The target, a bacterial MmcQ/YjbR family DNA-binding protein, presents a chemically mixed site. Its largely helical surface sets acidic side chains among leucines and a tryptophan, with basic residues nearby. A binder has to cover the greasy parts without stranding the charges away from water.

Target sequence: MDGDQVRNWLRGQPGASETTPFGPDALVYKVGGKMFAVTPLDGSTVTLKCDPGWASVLRAQHSQITPGYHTNKRHWNTVRIDAALPSDLVLEMLEHSYTLVVDSLSRPARSRLRSSS

Starting binder, a 126-residue nanobody: QVQLVESGGGLVQAGDSLRLSCAASGRASRNSVTGWFRQALGKEREFVAVITQMRGSTYYTDSVKGRFTISRDNAKNTVYLQMNSLKPEDTAVYYCARSEYYSDDDDDGLIAKYYWGQGTQVTVSS

Folding the sequences together gives this model.
Amino acid sequence: MDGDQVRNWLRGQPGASETTPFGPDALVYKVGGKMFAVTPLDGSTVTLKCDPGWASVLRAQHSQITPGYHTNKRHWNTVRIDAALPSDLVLEMLEHSYTLVVDSLSRPARSRLRSSS
Amino acid sequence: QVQLVESGGGLVQAGDSLRLSCAASGRASRNSVTGWFRQALGKEREFVAVITQMRGSTYYTDSVKGRFTISRDNAKNTVYLQMNSLKPEDTAVYYCARSEYYSDDDDDGLIAKYYWGQGTQVTVSS
Repeated sequence: MDGDQVRNWLRGQPGASETTPFGPDALVYKVGGKMFAVTPLDGSTVTLKCDPGWASVLRAQHSQITPGYHTNKRHWNTVRIDAALPSDLVLEMLEHSYTLVVDSLSRPARSRLRSSS
Repeated sequence: QVQLVESGGGLVQAGDSLRLSCAASGRASRNSVTGWFRQALGKEREFVAVITQMRGSTYYTDSVKGRFTISRDNAKNTVYLQMNSLKPEDTAVYYCARSEYYSDDDDDGLIAKYYWGQGTQVTVSS
């Protein structure tokens, strides 16, 4: 996947919002008021929430995957978007991050997402 | 709470196969990751294999690639480790672990908790 495909995927998620709270160089994606992805405008990387055990395995096996920049590094990976990473892996990491955050929402908030709001 | 029970360990000769099972008391959440870890006497516990619930993606430590296969049966809440071409260095206690998640009420607070089985001994004689 390339950076444009990643951004299109993020925008297409139910209830996703895109903002620039840190200035024009980074896009922040939220669902239910909670962040699930951050990407620079050039699409060079994406920072995603991840299972800590799986994150450790991914980092050990892919040099493109490094600890996230934010305070809770054990729960976030930064993924360099290049042709060497399998698209299915990038897609699974995207889906994992989004669904982790959705599953952390209150039951009413989750229900609003399923109703095609 | 999820309970995990490993089975299928035993004493075998080098070159033999074994199949380990990890039976869980309940269904995995869609984001959970289940894996096999092993601890040889006097050594640290090491990662062997993991499988994701979401897409069934599999990952292996280098020393077992091509010999071990992790798989799952969601209807039985069971994850398997097929171990072929066993070597004496595969001798260890094998543990199954599964992640589950719960939120704390803080922003960005999602806590992964890992549940572990009690382990099953695999011994490979030369």

All structures and outcomes here are model predictions, and experiments might show something different. Numbering is sequential along each chain, not an antibody scheme. Mutations are always in the binder and are made on the working design, the best so far.

## Design 1

Looking at valine 50 to alanine, the predicted binding verdict is unfavorable. This CDR2 valine only grazes target Val57, and alanine keeps no lasting contact. The smaller side chain may leave a gap beside that hydrophobic residue. The starting binder remains the working design.

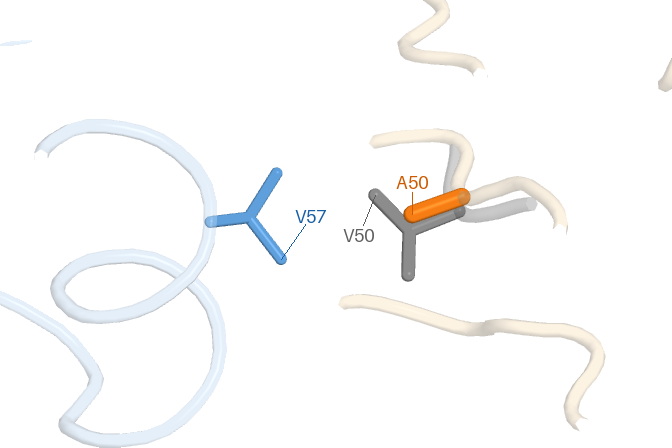
Valine 50 to alanine near target Val57, with the old side chain gray, the new one orange and target residues blue. Each close-up shows one of several predicted models, with close polar atoms joined by dashes; the text goes by what most predictions agree on, which may be fewer bonds.

## Design 2

The binder with valine 33 to isoleucine and glycine 109 to glutamate is a stronger predicted hit than the working design. In CDR1, isoleucine rests against target Asp51 and Trp54, as valine does. In CDR3, glutamate brushes target Asn72 and His75, where glycine has no stable partner. These small differences do not show which mutation helps. Both are carried forward.

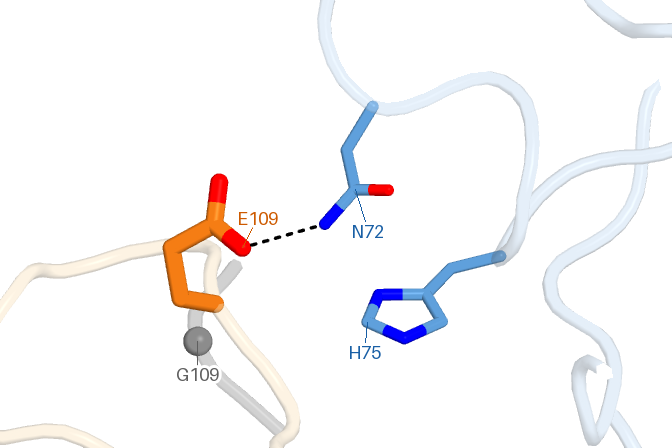
Glycine 109 to glutamate, with target Asn72 and His75.

## Design 3

The tyrosine 114 to arginine variant should, by prediction, bind far less tightly than the working design. The CDR3 tyrosine hydrogen-bonds to target Asp51 and the Gly53 backbone, whereas the variant cannot be placed reliably. Arginine might seem a natural partner for aspartate, but its flexible chain probably cannot reproduce the ring's geometry. It is discarded.

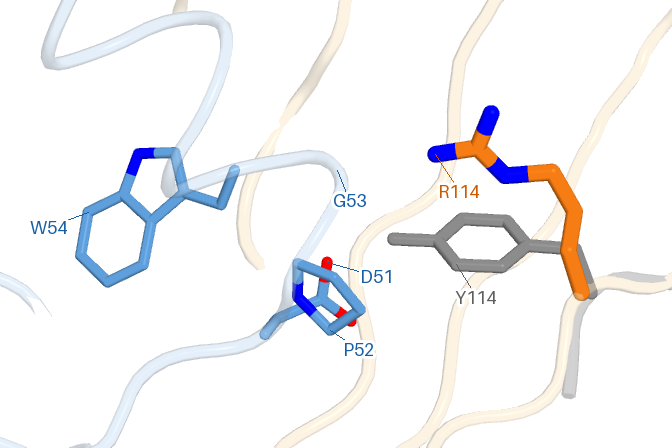
Tyrosine 114 to arginine, laid onto the earlier pose beside target Asp51, Pro52, Gly53 and Trp54.

## Design 4

For asparagine 31 to arginine with tyrosine 114 to histidine, the computed verdict is strongly unfavorable. Binder Asn31, in CDR1, hydrogen-bonds to target Thr99 and Asp103 and touches Leu100, while binder Tyr114 holds target Asp51 and Gly53. With both replaced, no dependable complex emerges, and either could be responsible. Neither is kept.

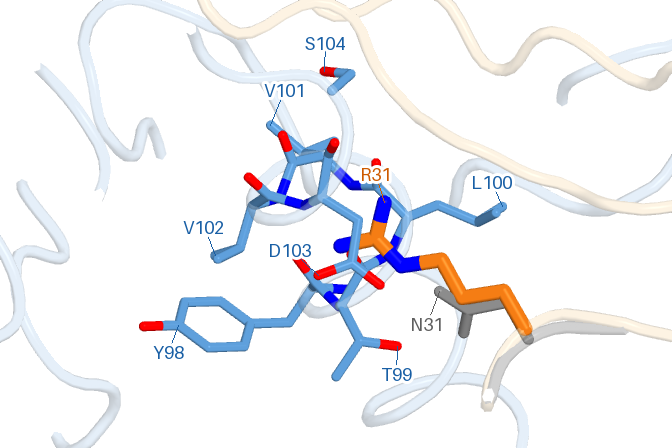
Asparagine 31 to arginine, laid onto the earlier pose along target Tyr98 through Ser104.

## Design 5

The binder with isoleucine 33 to tyrosine is a much weaker predicted hit. Isoleucine fits against target Asp51 and Trp54, but tyrosine leaves the binding arrangement unresolved. The ring is probably too large for this space, and the working design keeps isoleucine.

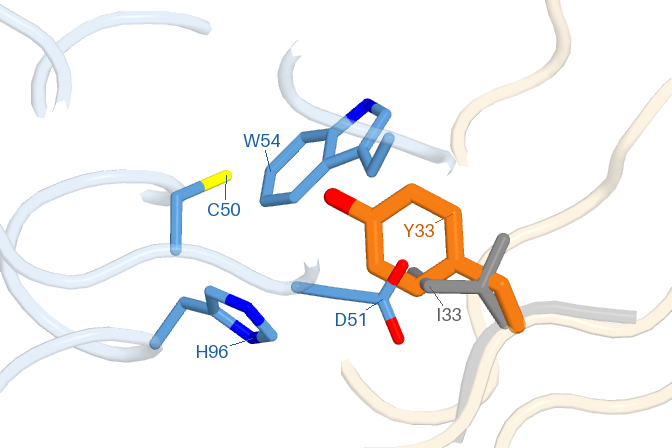
Isoleucine 33 to tyrosine, laid onto the earlier pose near target Cys50, Asp51, Trp54 and His96.

## Design 6

The variant pairing asparagine 31 to histidine with tyrosine 101 to tryptophan is expected to bind less tightly. Histidine keeps the hydrogen bond to target Asp103 but loses hydrogen bonding to Thr99. Tryptophan, in CDR3, spreads onto target Cys50, Pro52 and His75 but gives up tyrosine's hydrogen bond to Asp51. Binder Arg55 also gains a salt bridge to target Asp88. The added contacts apparently do not repay the polar losses, and the pair is dropped.

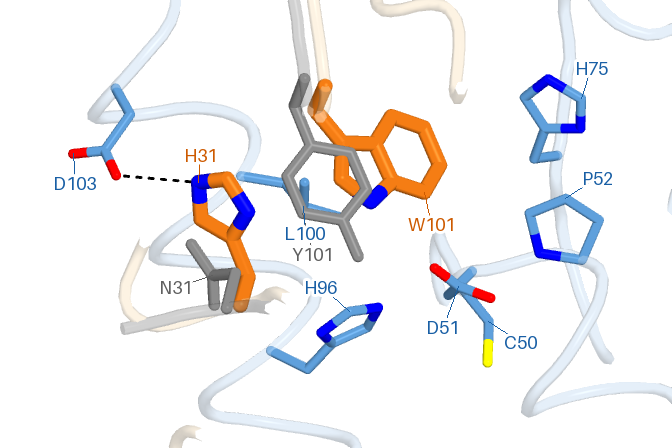
Asparagine 31 to histidine and tyrosine 101 to tryptophan, with target Cys50, Asp51, Pro52, His75, His96, Leu100 and Asp103.

## Design 7

Looking at arginine 55 to tyrosine, the modelled verdict is favorable. Both residues at this CDR2 position lie against target Leu91 and Glu92 and make a backbone hydrogen bond with Glu92. Tyrosine trades the salt bridge to target Glu95 for a hydrogen bond and added packing there. A rigid ring may cover this helix better while still satisfying the carboxylate. This becomes the working design.

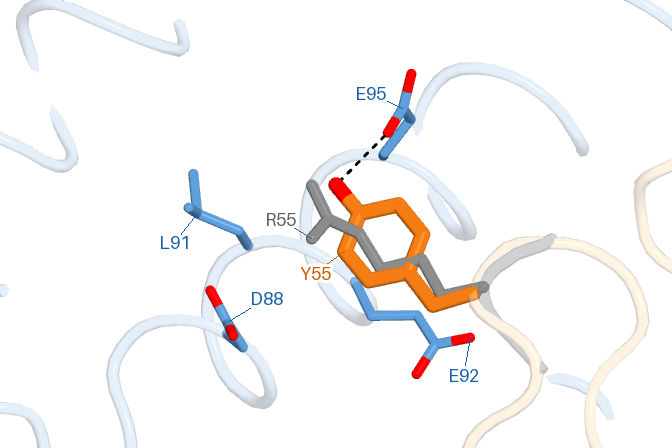
Arginine 55 to tyrosine, with target Asp88, Leu91, Glu92 and Glu95.

## Design 8

The binder with serine 29 to arginine and asparagine 31 to leucine is a far weaker predicted hit. The CDR1 serine has no regular partner, while asparagine hydrogen-bonds to target His96, Thr99 and Asp103, which leucine's side chain cannot do. The variant's placement is too uncertain to separate the mutations, and it is set aside.

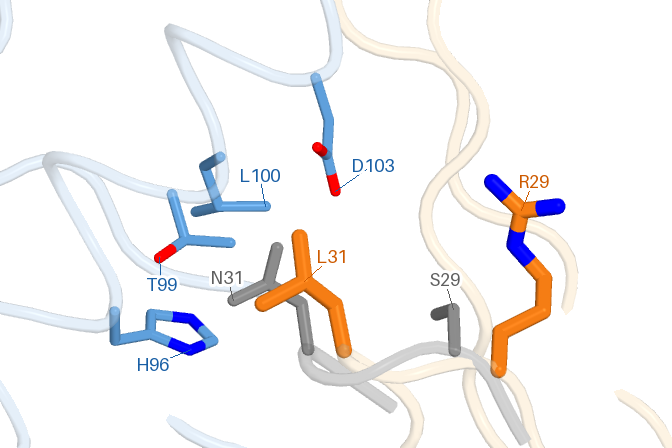
Asparagine 31 to leucine and serine 29 to arginine, with target His96, Thr99, Leu100 and Asp103.

## Design 9

The variant with arginine 30 to valine and serine 57 to glycine is predicted to bind much less tightly. Binder Arg30, in CDR1, touches target Thr99 and pairs with Asp103, and binder Ser57, in CDR2, hydrogen-bonds to target Glu92. Neither replacement offers a polar side chain to these acids, which may explain why no credible complex appears. The working design stands.

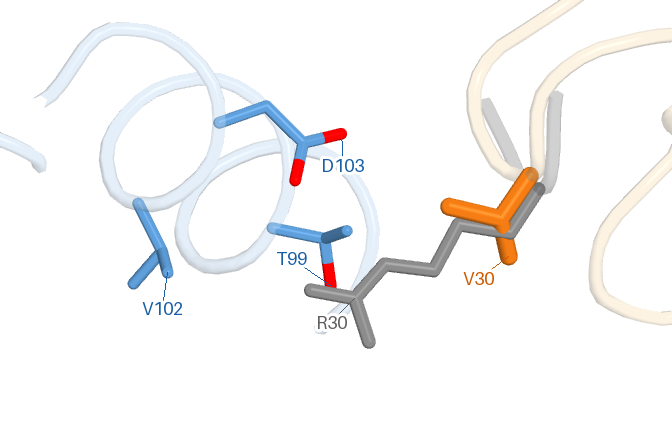
Arginine 30 to valine, with target Thr99, Val102 and Asp103.

## Design 10

For isoleucine 33 to threonine with tyrosine 55 to arginine, the predicted verdict is strongly unfavorable. The variant has no trustworthy placement, so it is dropped. Arginine 55 supports a complex in earlier designs, which points to threonine as the main cause. Its hydroxyl probably suits target Trp54 less well than isoleucine's hydrocarbon.

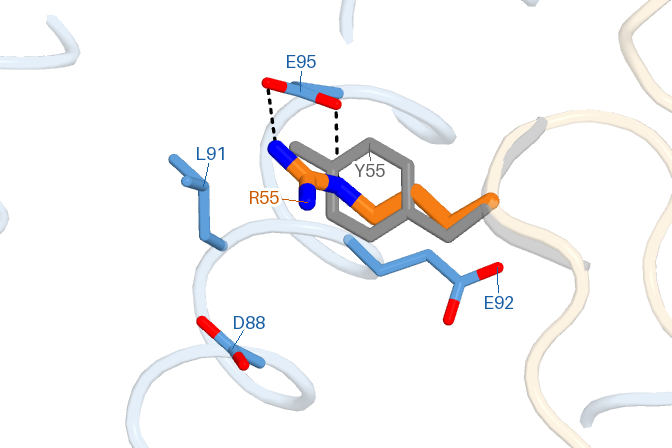
Tyrosine 55 to arginine, with target Asp88, Leu91, Glu92 and Glu95.

## Design 11

The binder with asparagine 31 to tyrosine is a much weaker hit in the prediction. Asparagine nestles among target His96, Thr99, Leu100 and Asp103, whereas tyrosine yields no well-defined complex. A long, rigid ring likely crowds this stretch of helix, and it is not kept.

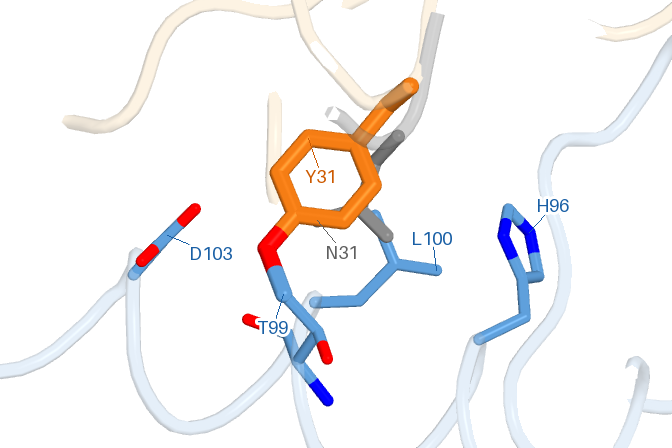
Asparagine 31 to tyrosine, with target His96, Thr99, Leu100 and Asp103.

## Design 12

The variant with asparagine 31 to leucine and serine 103 to lysine is expected to bind more tightly. Leucine exchanges asparagine's hydrogen bonds for packing against target His96, Thr99, Leu100 and Asp103. Lysine, in CDR3, hydrogen-bonds to the backbone of target Ser104, a residue that serine only touches. Binder Arg30 moves its salt bridge from target Asp103 to Glu95, and binder Asp108 shifts from target Lys49 to Lys34.

Leucine also appears in design 8, so its value may depend on the accompanying mutation, and neither change earns sole credit. Both enter the working design.

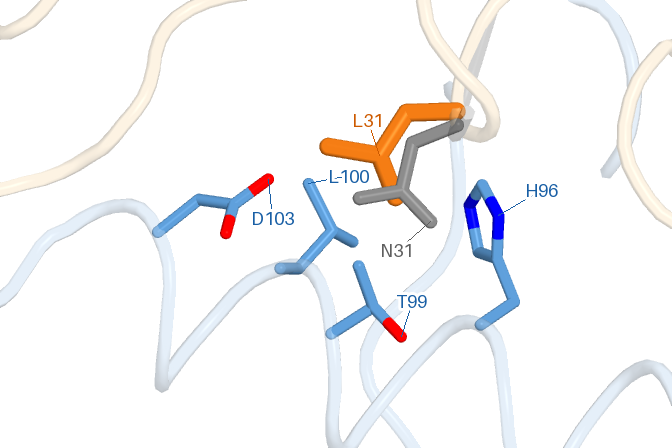
Asparagine 31 to leucine, with target His96, Thr99, Leu100 and Asp103.

## Design 13

Looking at tyrosine 101 to alanine with isoleucine 111 to leucine, the computed verdict is strongly unfavorable. Alanine still touches target Asp51 but loses the hydrogen bond and the contact with Leu100. Leucine, in CDR3, lets go of target Lys73. Binder Lys103 also loses its hydrogen bond, and new contacts elsewhere, including binder Asp104 with target Lys49, apparently cannot compensate. Neither mutation is retained.

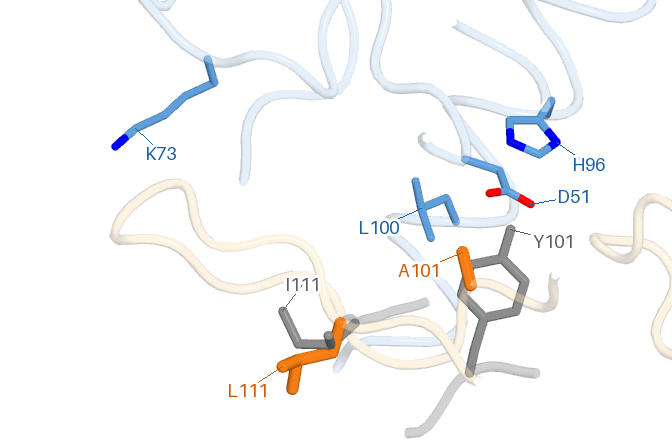
Tyrosine 101 to alanine and isoleucine 111 to leucine, with target Asp51, Lys73, His96 and Leu100.

## Design 14

The binder with isoleucine 111 to proline and tyrosine 114 to leucine is a far weaker predicted hit. Proline loses target Lys73, and leucine keeps none of tyrosine's packing or hydrogen bonding at target Asp51 and Gly53. This fits a need for tyrosine at 114, although proline may also distort the loop. The working design is unchanged.

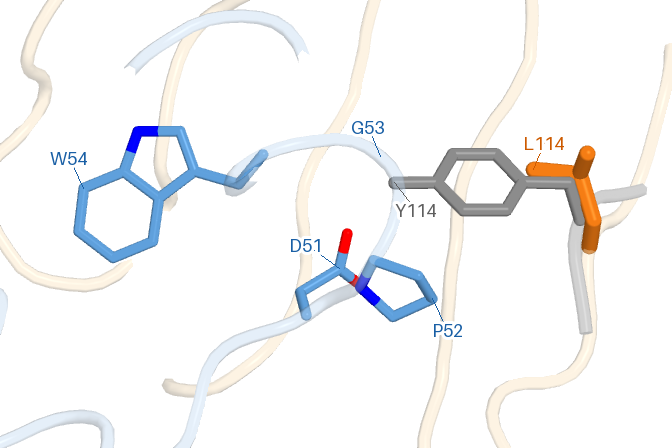
Tyrosine 114 to leucine, with target Asp51, Pro52, Gly53 and Trp54.

## Design 15

The variant with leucine 31 to arginine and aspartate 108 to glutamate is predicted to bind less tightly. Arginine gains a salt bridge to target Asp103 but loses contact with His96. Glutamate keeps the backbone hydrogen bond with target Lys34 but loses the salt bridge. Either loss could outweigh the new charge pair, and both mutations are dropped.

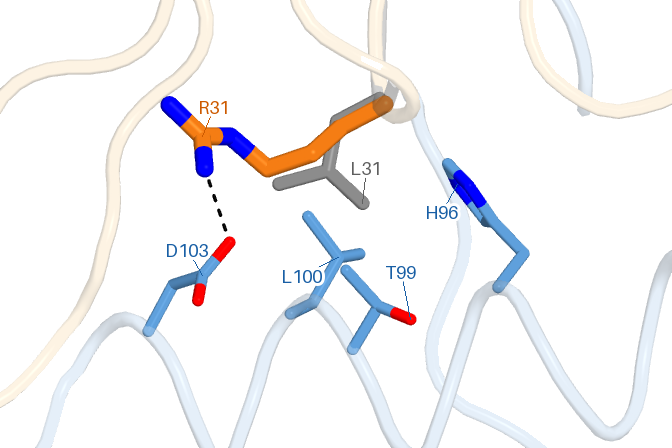
Leucine 31 to arginine, with target His96, Thr99, Leu100 and Asp103.

## Design 16

For glutamate 109 to glycine, the predicted verdict is neutral. Glutamate by now forms salt bridges with target Lys49 and Arg74, while glycine only skims target Lys34, Leu100, Val101 and Ser104. The loop seems to compensate: binder Asp108 returns from target Lys34 to Lys49, and binder Leu110 gains a backbone hydrogen bond with target Leu100. The working design keeps glutamate.

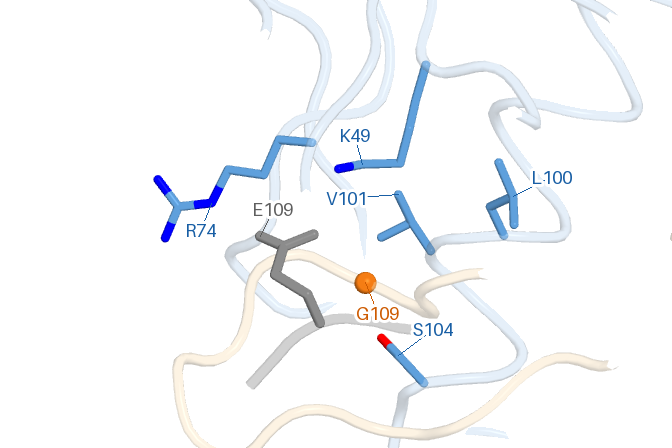
Glutamate 109 to glycine, with target Lys49, Arg74, Leu100, Val101 and Ser104.

## Design 17

The binder with serine 99 to aspartate and tyrosine 101 to arginine is a much weaker modelled hit. Both original CDR3 residues hydrogen-bond to target Asp51, and the variant finds no reliable fit. Aspartate may repel that carboxylate, and arginine may miss the ring's packing against target Leu100. The pair is discarded.

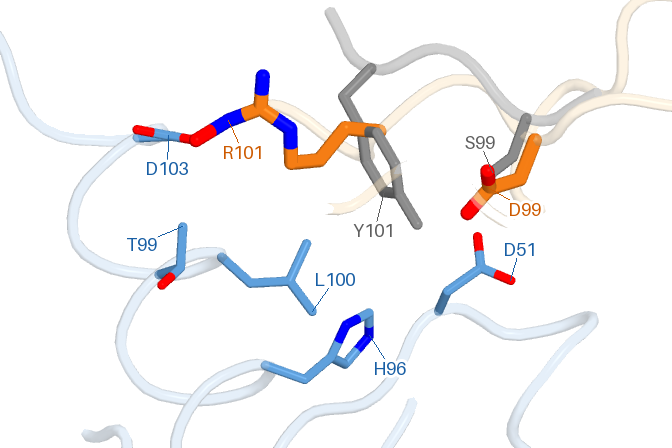
Serine 99 to aspartate and tyrosine 101 to arginine, with target Asp51, His96, Thr99, Leu100 and Asp103.

## Design 18

The variant with isoleucine 33 to valine and aspartate 108 to alanine is expected to bind about as well as the working design. Valine keeps the contacts with target Asp51 and Trp54. Alanine loses the salt bridge to target Lys34 but retains the backbone hydrogen bond, suggesting that this charge is dispensable. The working design stays.

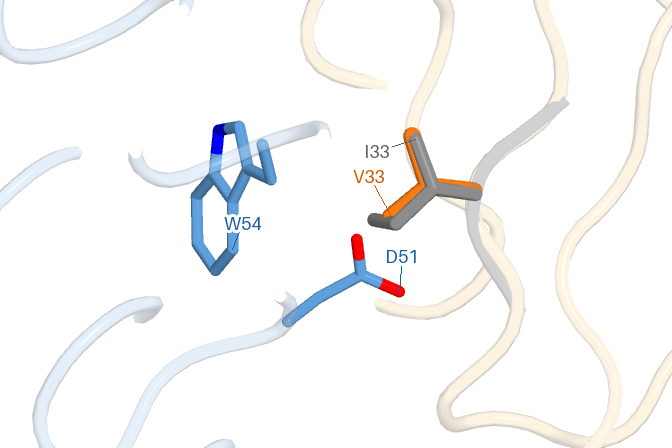
Isoleucine 33 to valine, with target Asp51 and Trp54.

## What the target wants

Design 12 is the best overall, with a confidently modelled interface and far better predicted binding than the start. It carries asparagine 31 to leucine, valine 33 to isoleucine, arginine 55 to tyrosine, serine 103 to lysine and glycine 109 to glutamate.

Final sequence: QVQLVESGGGLVQAGDSLRLSCAASGRASRLSITGWFRQALGKEREFVAVITQMYGSTYYTDSVKGRFTISRDNAKNTVYLQMNSLKPEDTAVYYCARSEYYKDDDDDELIAKYYWGQGTQVTVSS

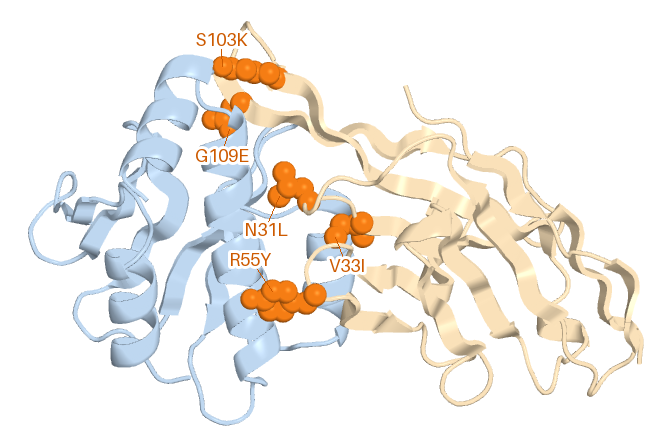
The final complex, with the target pale blue, the binder pale orange and side chains that differ from the start as orange spheres.

The predictions favor neutral hydrogen-bond donors around target Asp51, supplied by binder Ser99, Tyr101 and Tyr114, though only the last is tested alone. Against target Trp54, they favor a compact, branched hydrocarbon at binder position 33, either isoleucine or valine. Binder position 50 prefers valine to alanine.

Along the target helix from Leu91 to Ser104, the predictions favor tyrosine at binder position 55 and leucine at 31 together with lysine at 103. Binder Arg30 and Ser57 seem worth keeping as partners for its acids. The CDR3 salt bridges from binder Asp108 and Glu109 appear more negotiable.

The predictions argue against tyrosine at binder positions 31 or 33, threonine at 33, and arginine in place of tyrosine at 114. Here, fitting the surface appears to count for more than adding an opposite charge.